The target was an anti-sigma factor antagonist from Candidatus Kryptonia, possibly one domain of a longer protein; proteins of this family typically help bacteria control sigma factors by binding the anti-sigma factors that restrain them. The binder was an antibody Fv, a VH paired with a VL, and residues in every chain are numbered sequentially from its first residue. All structures here are computed models, and whether each change helped or hurt binding was likewise a computer prediction that no experiment has checked.

Target sequence: MAKREREKNFDVEIEEKNSVKVLNLRGYLDAYTSLKFEEVMKKLVEGGSYKLVVNMKNLSYISSAGFGVFMAFVDEVRKNGGDIKFCCLSKKIDEIFELLGFKHIFSVLNSENEAIKSFEKVRVKNVKGRKK

Starting design: VH: DVQLQESGPSLVKPSQTLSLTCSVTGDSRNSFLWSWIRKFPGNRLEYMGYVLSDGNTKYNPSLKSRISITRDTSKNQYYLDLNSVTTEDTATYYCANLFLEYWGQGTLVTVSA VL: DIVLTQSPATLSVTPGNSVSLSCRASQSVRDFLHWYQQKSHESPRLLIKYATMLESGIPSRFSGSGSGTDFTLSINSVETEDFGMYFCQQFRSSVRTFGGGTKLEIK

The site on the target combined a greasy surface with a charged edge. F67, G68, M71, L99, L100, F102 and I105 supplied most of the nonpolar area, S63 and S64 offered polar groups beside it, and E38, K91, K92 and E95 carried the charges. In the starting model, VH covered the greasy part: F32 and L33 in CDR-H1 and L98 and F99 in CDR-H3 packed there, while E101 hydrogen-bonded to S64. VL took the charged edge. Its R30 formed a salt bridge with E95 despite sitting near the like-charged K91, its D31 paired with K92, and its F32 packed across K92, E95, I96 and L99. VL Y50 lay on Y61, K92 and I96, next to K49 and M53, which both met Y61.

The first mutant combined VH N30D in CDR-H1 with VL Y50K in CDR-L2. It was predicted to bind far worse than the starting design, which stayed the incumbent. VH N30 had only grazed S64 and A65, whereas VL Y50 had packed on Y61, K92 and I96; neither replacement could be placed reliably in the model. A lysine at VL 50 would bring positive charge towards K92, a likely source of trouble, but the pair was never split.

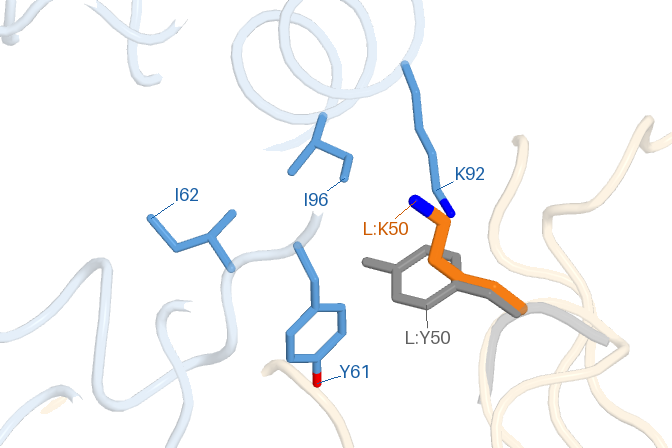
VL Y50K laid onto the earlier design's pose, with the old side chain in gray, the new one in orange and target residues Y61, I62, K92 and I96 in blue. In every panel, a dashed line is a polar contact in that particular model; the text follows the consensus of the predictions, so the two can differ.

VL Y50L was then joined with S93R in CDR-L3 of the same chain. This mutant was predicted to be damaging, and the incumbent was kept. L50 still packed on Y61 and K92 but lost I96, while position 93 touched L99 only lightly before and after. VH F99 also lost its packing on F67. Leucine lacks tyrosine's aromatic ring and hydroxyl, which may have mattered on this mixed surface, though S93R cannot be excluded as a contributor.

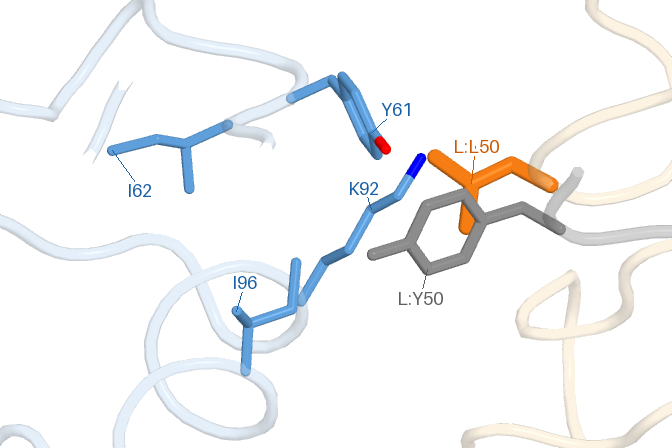
VL Y50L beside target residues Y61, I62, K92 and I96.

The next mutant carried one swap, VL R92G in CDR-L3. It was predicted to be harmless, with affinity about level, and it was not carried forward. R92 had made only slight contact with E95 and L99, and G92 kept just the touch on L99. With so little contact to lose, removing the whole side chain probably cost little.

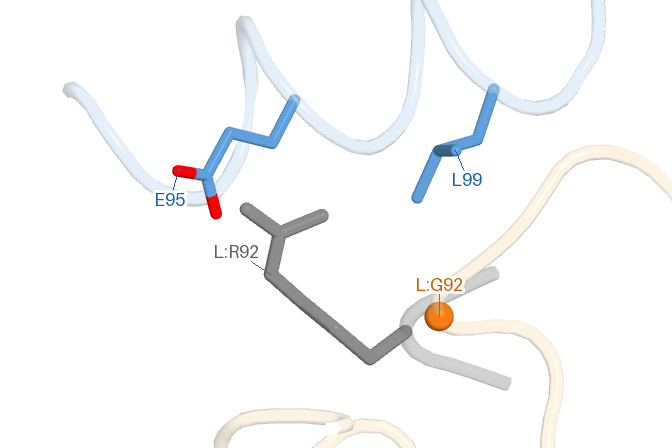
VL R92G beside target residues E95 and L99.

In CDR-H1, VH F32P was tested alone. Predicted affinity rose, and the mutant became the incumbent. F32 had packed on F67, G68, M71 and F102; P32 held on to all of these but G68. Around it, L33 and L52 gained packing on F102, and L98 gained F67, while R29 lost its hydrogen bond to S34. Proline is smaller than phenylalanine yet still nonpolar, so it may have let its neighbours closer to the greasy surface.

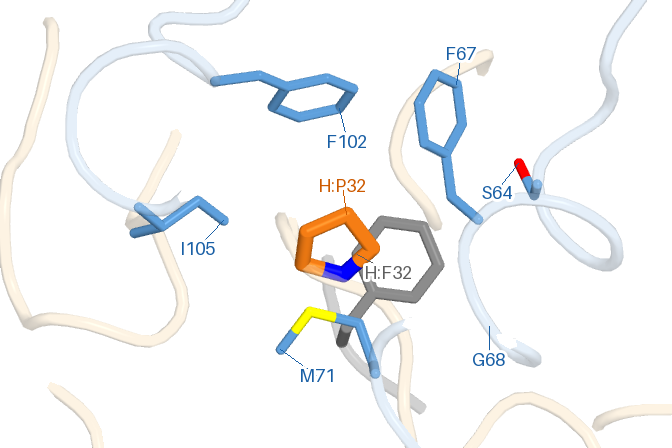
VH F32P beside target residues S64, F67, G68, M71, F102 and I105.

Position 32 changed again in VH P32Y + F99M, which spanned CDR-H1 and CDR-H3. The mutant was predicted to bind worse than the incumbent and was dropped. Y32 actually gained contacts: its side chain hydrogen-bonded to the backbone of S64 and packed on S64 and G68 as well as F67, M71 and F102. M99 gave up the packing F99 had made on S63, F67, I96 and L100, keeping only a hydrogen bond from its own backbone to S64. Meanwhile L33 lost L100 and F102, and L52 lost H104. The bulk of tyrosine may have crowded those neighbours, but the methionine could equally be to blame.

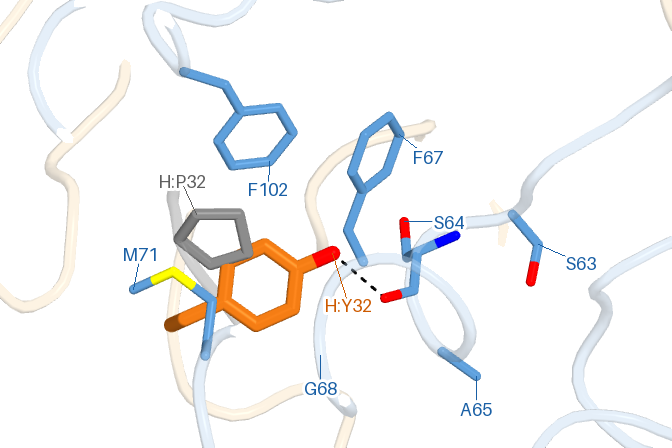
VH P32Y beside target residues S63, S64, A65, F67, G68, M71 and F102.

VH D54P in CDR-H2 was paired with VL R30I in CDR-L1. The model called this mutant tolerated, about equal to the incumbent, which remained in place. D54 lost its packing on I105, and I30 lost the salt bridge with E95, leaving only a slight touch. Against that, VH L33 gained M71, VH N97 packed on S64, and the side chain of VH Y50 hydrogen-bonded to the backbone of L100. P32 and L33 gave up some packing in exchange. These gains may have offset the losses, and isoleucine also removed a positive charge from beside K91.

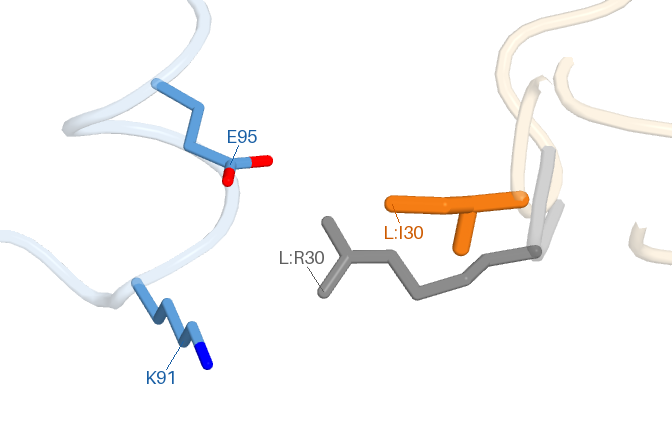
VL R30I beside target residues K91 and E95.

VH E101D in CDR-H3 and VL F32L in CDR-L1 came next, as a pair. The mutant was far less likely to bind, by the model, and neither swap was kept. D101 preserved the hydrogen bond to S64. L32, however, packed only on K92, where F32 had also covered E95, I96 and L99. The loss of a broad aromatic side chain is the more visible change, though the two swaps were not separated.

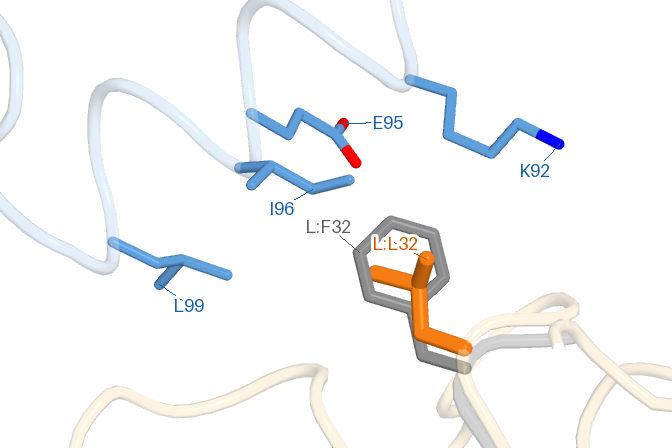
VL F32L beside target residues K92, E95, I96 and L99.

Two acidic swaps followed together, VH P32E and VL R30D. They were predicted to be severely damaging, so the incumbent stood. Neither new side chain had a reliable position in the model. At VH 32, a negative charge would replace a nonpolar side chain that packed on F67, M71 and F102; at VL 30, it would replace the partner of E95 with another acid. Either mismatch could plausibly have hurt, and the result does not divide the blame.

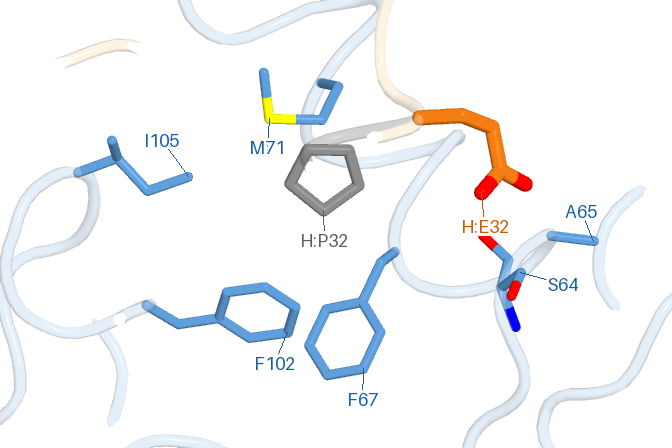
VH P32E laid onto the earlier design's pose, beside target residues S64, A65, F67, M71, F102 and I105.

VL R30P tested the CDR-L1 arginine position on its own. Predicted affinity fell sharply, and the swap was rejected. P30 made no steady contact, so the salt bridge with E95 was gone; VH Y50 also lost L100, and VL F32 lost I96. Because R30I had dropped the same salt bridge within a tolerated pair, that loss alone is a weak explanation. Proline's rigidity may have disturbed the loop and, with it, F32.

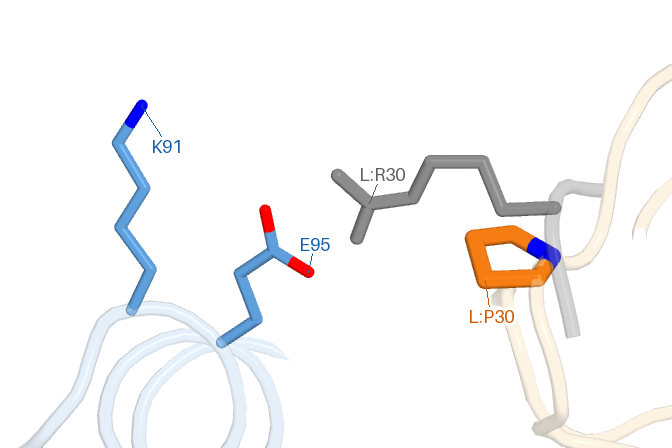
VL R30P beside target residues K91 and E95.

VH N56T in CDR-H2 was combined with VL Y50F in CDR-L2. The mutant was predicted to be harmful and went no further. T56 packed on H104, which N56 had only grazed, and F50 retained all of tyrosine's packing on Y61, K92 and I96. The contacts therefore do not account for the drop. The missing tyrosine hydroxyl is one possible cause, since this part of the target is partly polar.

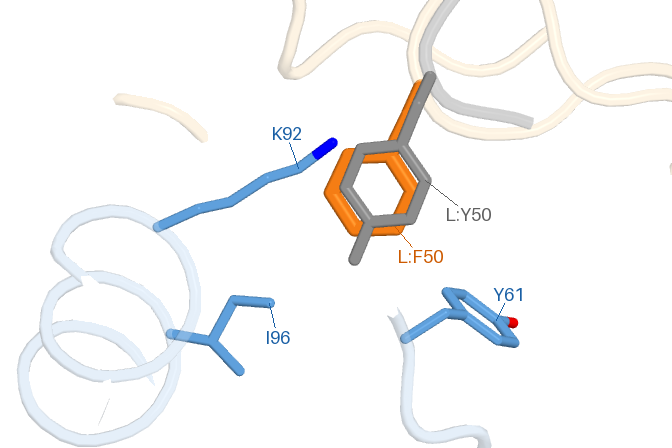
VL Y50F beside target residues Y61, K92 and I96.

Next, VH D54V in CDR-H2 was joined with VL F91P in CDR-L3. By the model, this mutant was much less likely to bind than the incumbent, which was retained. Yet V54 still packed on I105, P91 still brushed L99, and VH E101 even gained a hydrogen bond to the backbone of S64. Nothing in these contacts explains so large a fall. A rigid proline reshaping CDR-L3 is a reasonable suspicion, not a demonstrated cause.

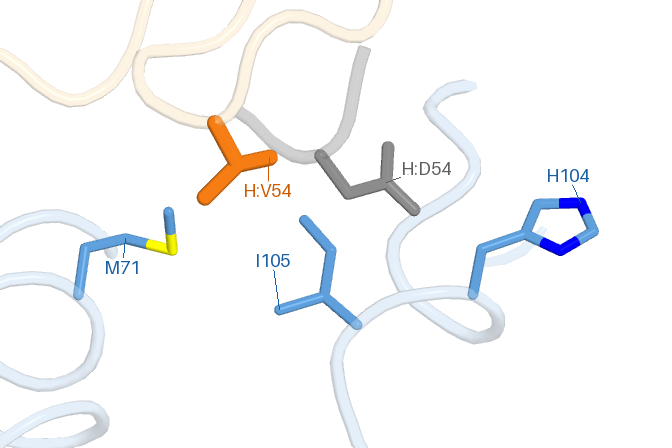
VH D54V beside target residues M71, H104 and I105.

Two neighbours in CDR-H2 were then changed together, VH G55R + N56F. The pair was predicted to be advantageous, and both swaps entered the incumbent. R55, like G55 before it, had no steady contact. F56 packed on G101 and H104, where N56 had merely grazed H104. L33 shifted from L100 to F67 and M71, the side chain of VH Y50 hydrogen-bonded to the backbone of L100, and P32 kept only M71. An aromatic ring suits a histidine neighbour, which may explain part of the gain, but R55 was not tested separately.

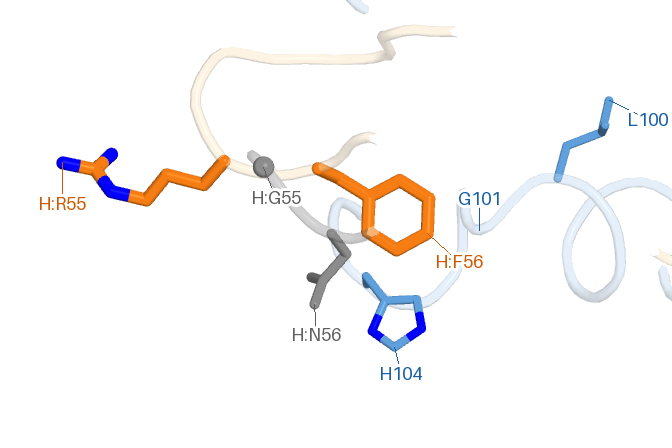
VH N56F and G55R beside target residues L100, G101 and H104.

VH F99L in CDR-H3 was paired with VL S94K in CDR-L3. This mutant was predicted to bind better, and both swaps were carried forward. L99 kept its packing on S63 and L100 and the hydrogen bond from its own backbone to S64, but it gave up F99's packing on S64, F67 and I96. K94 had no steady contact, and L33 gained G68. The smaller contact set does not explain the improvement. Leucine at least stayed nonpolar beside L100, and the contribution of K94 is unknown.

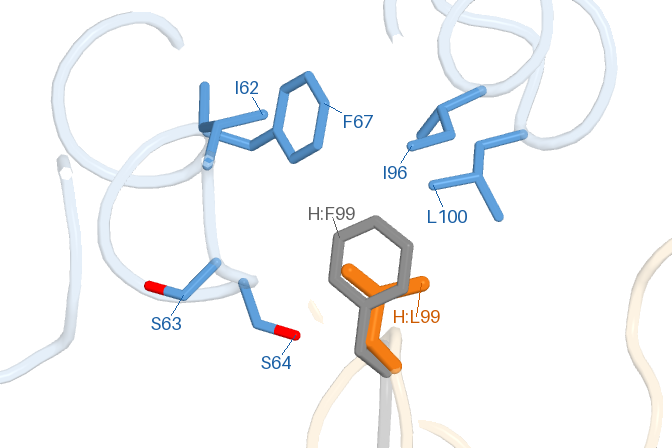
VH F99L beside target residues I62, S63, S64, F67, I96 and L100.

VH W34L, a single swap in CDR-H1, was tried on the new incumbent. It was predicted to be harmless, with no clear change, and W34 was kept. Neither side chain made steady contact with the target, although N30 nearby gained packing on E38. A position this far from the target had little direct contact to lose.

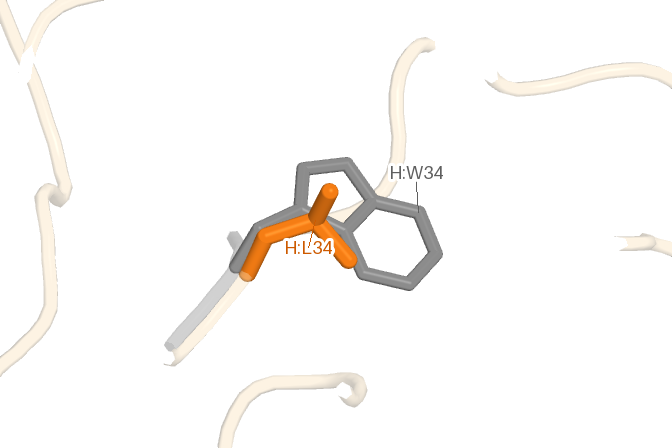
VH W34L, with no target residue close enough to be drawn.

VL R92 was revisited with R92K. The model again found the swap tolerated, about level with the incumbent, and arginine stayed. R92 by now formed a salt bridge with E95; K92 kept the positive charge but only brushed L99, and VH L33 lost G68. The salt bridge therefore seems to have added little, perhaps because VL R30 already paired with E95.

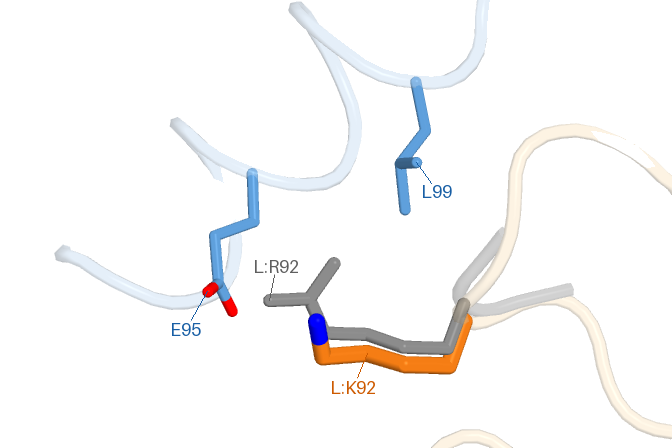
VL R92K beside target residues E95 and L99.

Two CDR-H1 swaps, VH N30S + P32R, were made together. Predicted affinity held about steady, and neither was adopted. S30 formed a hydrogen bond to E38, while R32 exchanged P32's packing on M71 for light touches on L35 and A65. The new polar contact may have balanced the lost packing. By this stage P32 packed on M71 alone, so less was at stake there than when glutamate was tried.

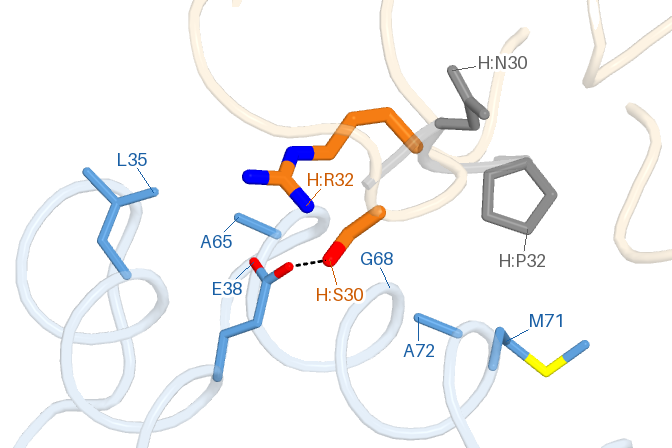
VH N30S and P32R beside target residues L35, E38, A65, G68, M71 and A72.

VH L52I in CDR-H2 was combined with VL F91L in CDR-L3. The mutant was predicted to be neither better nor worse to any clear degree, and the incumbent was unchanged. I52 traded G101 for M71 while keeping F102 and I105, and L91 touched L99 and L100 lightly. VH R55 gained a salt bridge with D75, near the like-charged R78, and packed on I105; L33 lost G68. Both swaps kept nonpolar side chains in place, which fits the small effect.

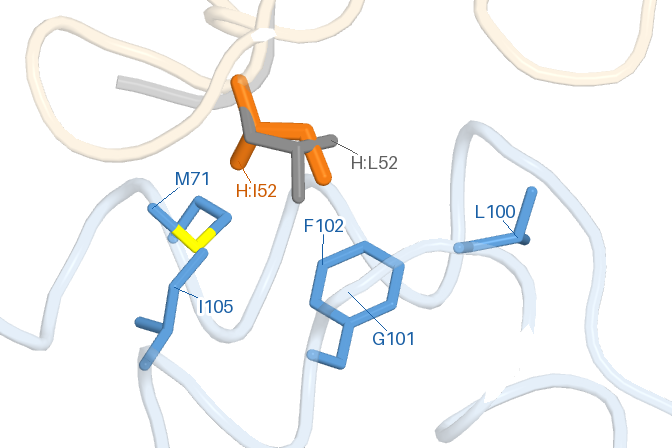
VH L52I beside target residues M71, L100, G101, F102 and I105.

The best design overall was therefore the incumbent carrying VH F32P, G55R, N56F and F99L with VL S94K. It was predicted to bind far better than the starting design, and its modelled interface was confident.

Final design: VH: DVQLQESGPSLVKPSQTLSLTCSVTGDSRNSPLWSWIRKFPGNRLEYMGYVLSDRFTKYNPSLKSRISITRDTSKNQYYLDLNSVTTEDTATYYCANLLLEYWGQGTLVTVSA VL: DIVLTQSPATLSVTPGNSVSLSCRASQSVRDFLHWYQQKSHESPRLLIKYATMLESGIPSRFSGSGSGTDFTLSINSVETEDFGMYFCQQFRSKVRTFGGGTKLEIK

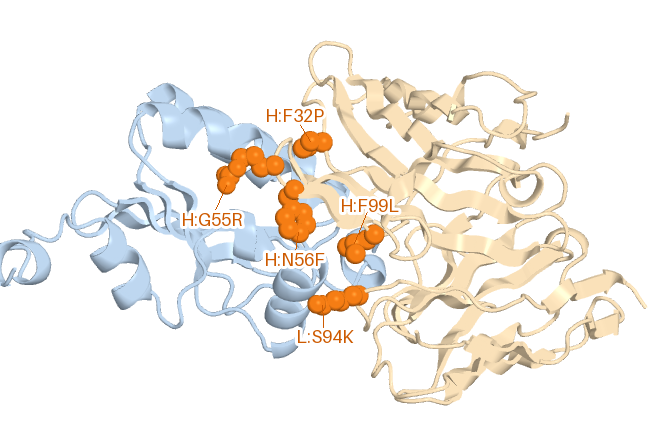
The whole final complex, with the target in pale blue, the binder in pale orange and the side chains that differ from the start as orange spheres.

What this target wanted, as far as the predictions go, was a nonpolar VH surface beside a VL that matched charges. In the final model, VH L33, L52, L98 and L99 covered the ground around F67, M71, L100 and F102, and F56 reached G101 and H104. The predictions favor compact nonpolar side chains here. At VH 32, proline beat phenylalanine in a direct test; tyrosine and glutamate came out worse, and arginine about even, but each of those arrived with a second swap. At VH 99, leucine belonged to a winning pair and methionine to a losing one. VH E101 is best kept for its hydrogen bonds to S64, since even aspartate was part of a much worse pair.

On VL, the predictions favor keeping an aromatic F32 over K92, E95, I96 and L99, and a tyrosine at 50 against Y61, K92 and I96. Lysine, leucine and phenylalanine at 50 all came out worse, though always with a partner swap. D31 faced K92, and K49 and M53 met Y61; these three were never varied. R30 suited E95, but isoleucine was tolerated within a pair, so the clearer warning is against proline there. R92 looked dispensable, making it a freer place to explore. The choices to avoid are acid at VH 32 or VL 30, lysine beside K92, and proline in the VL loops, with firm single-swap evidence only for proline at VL 30.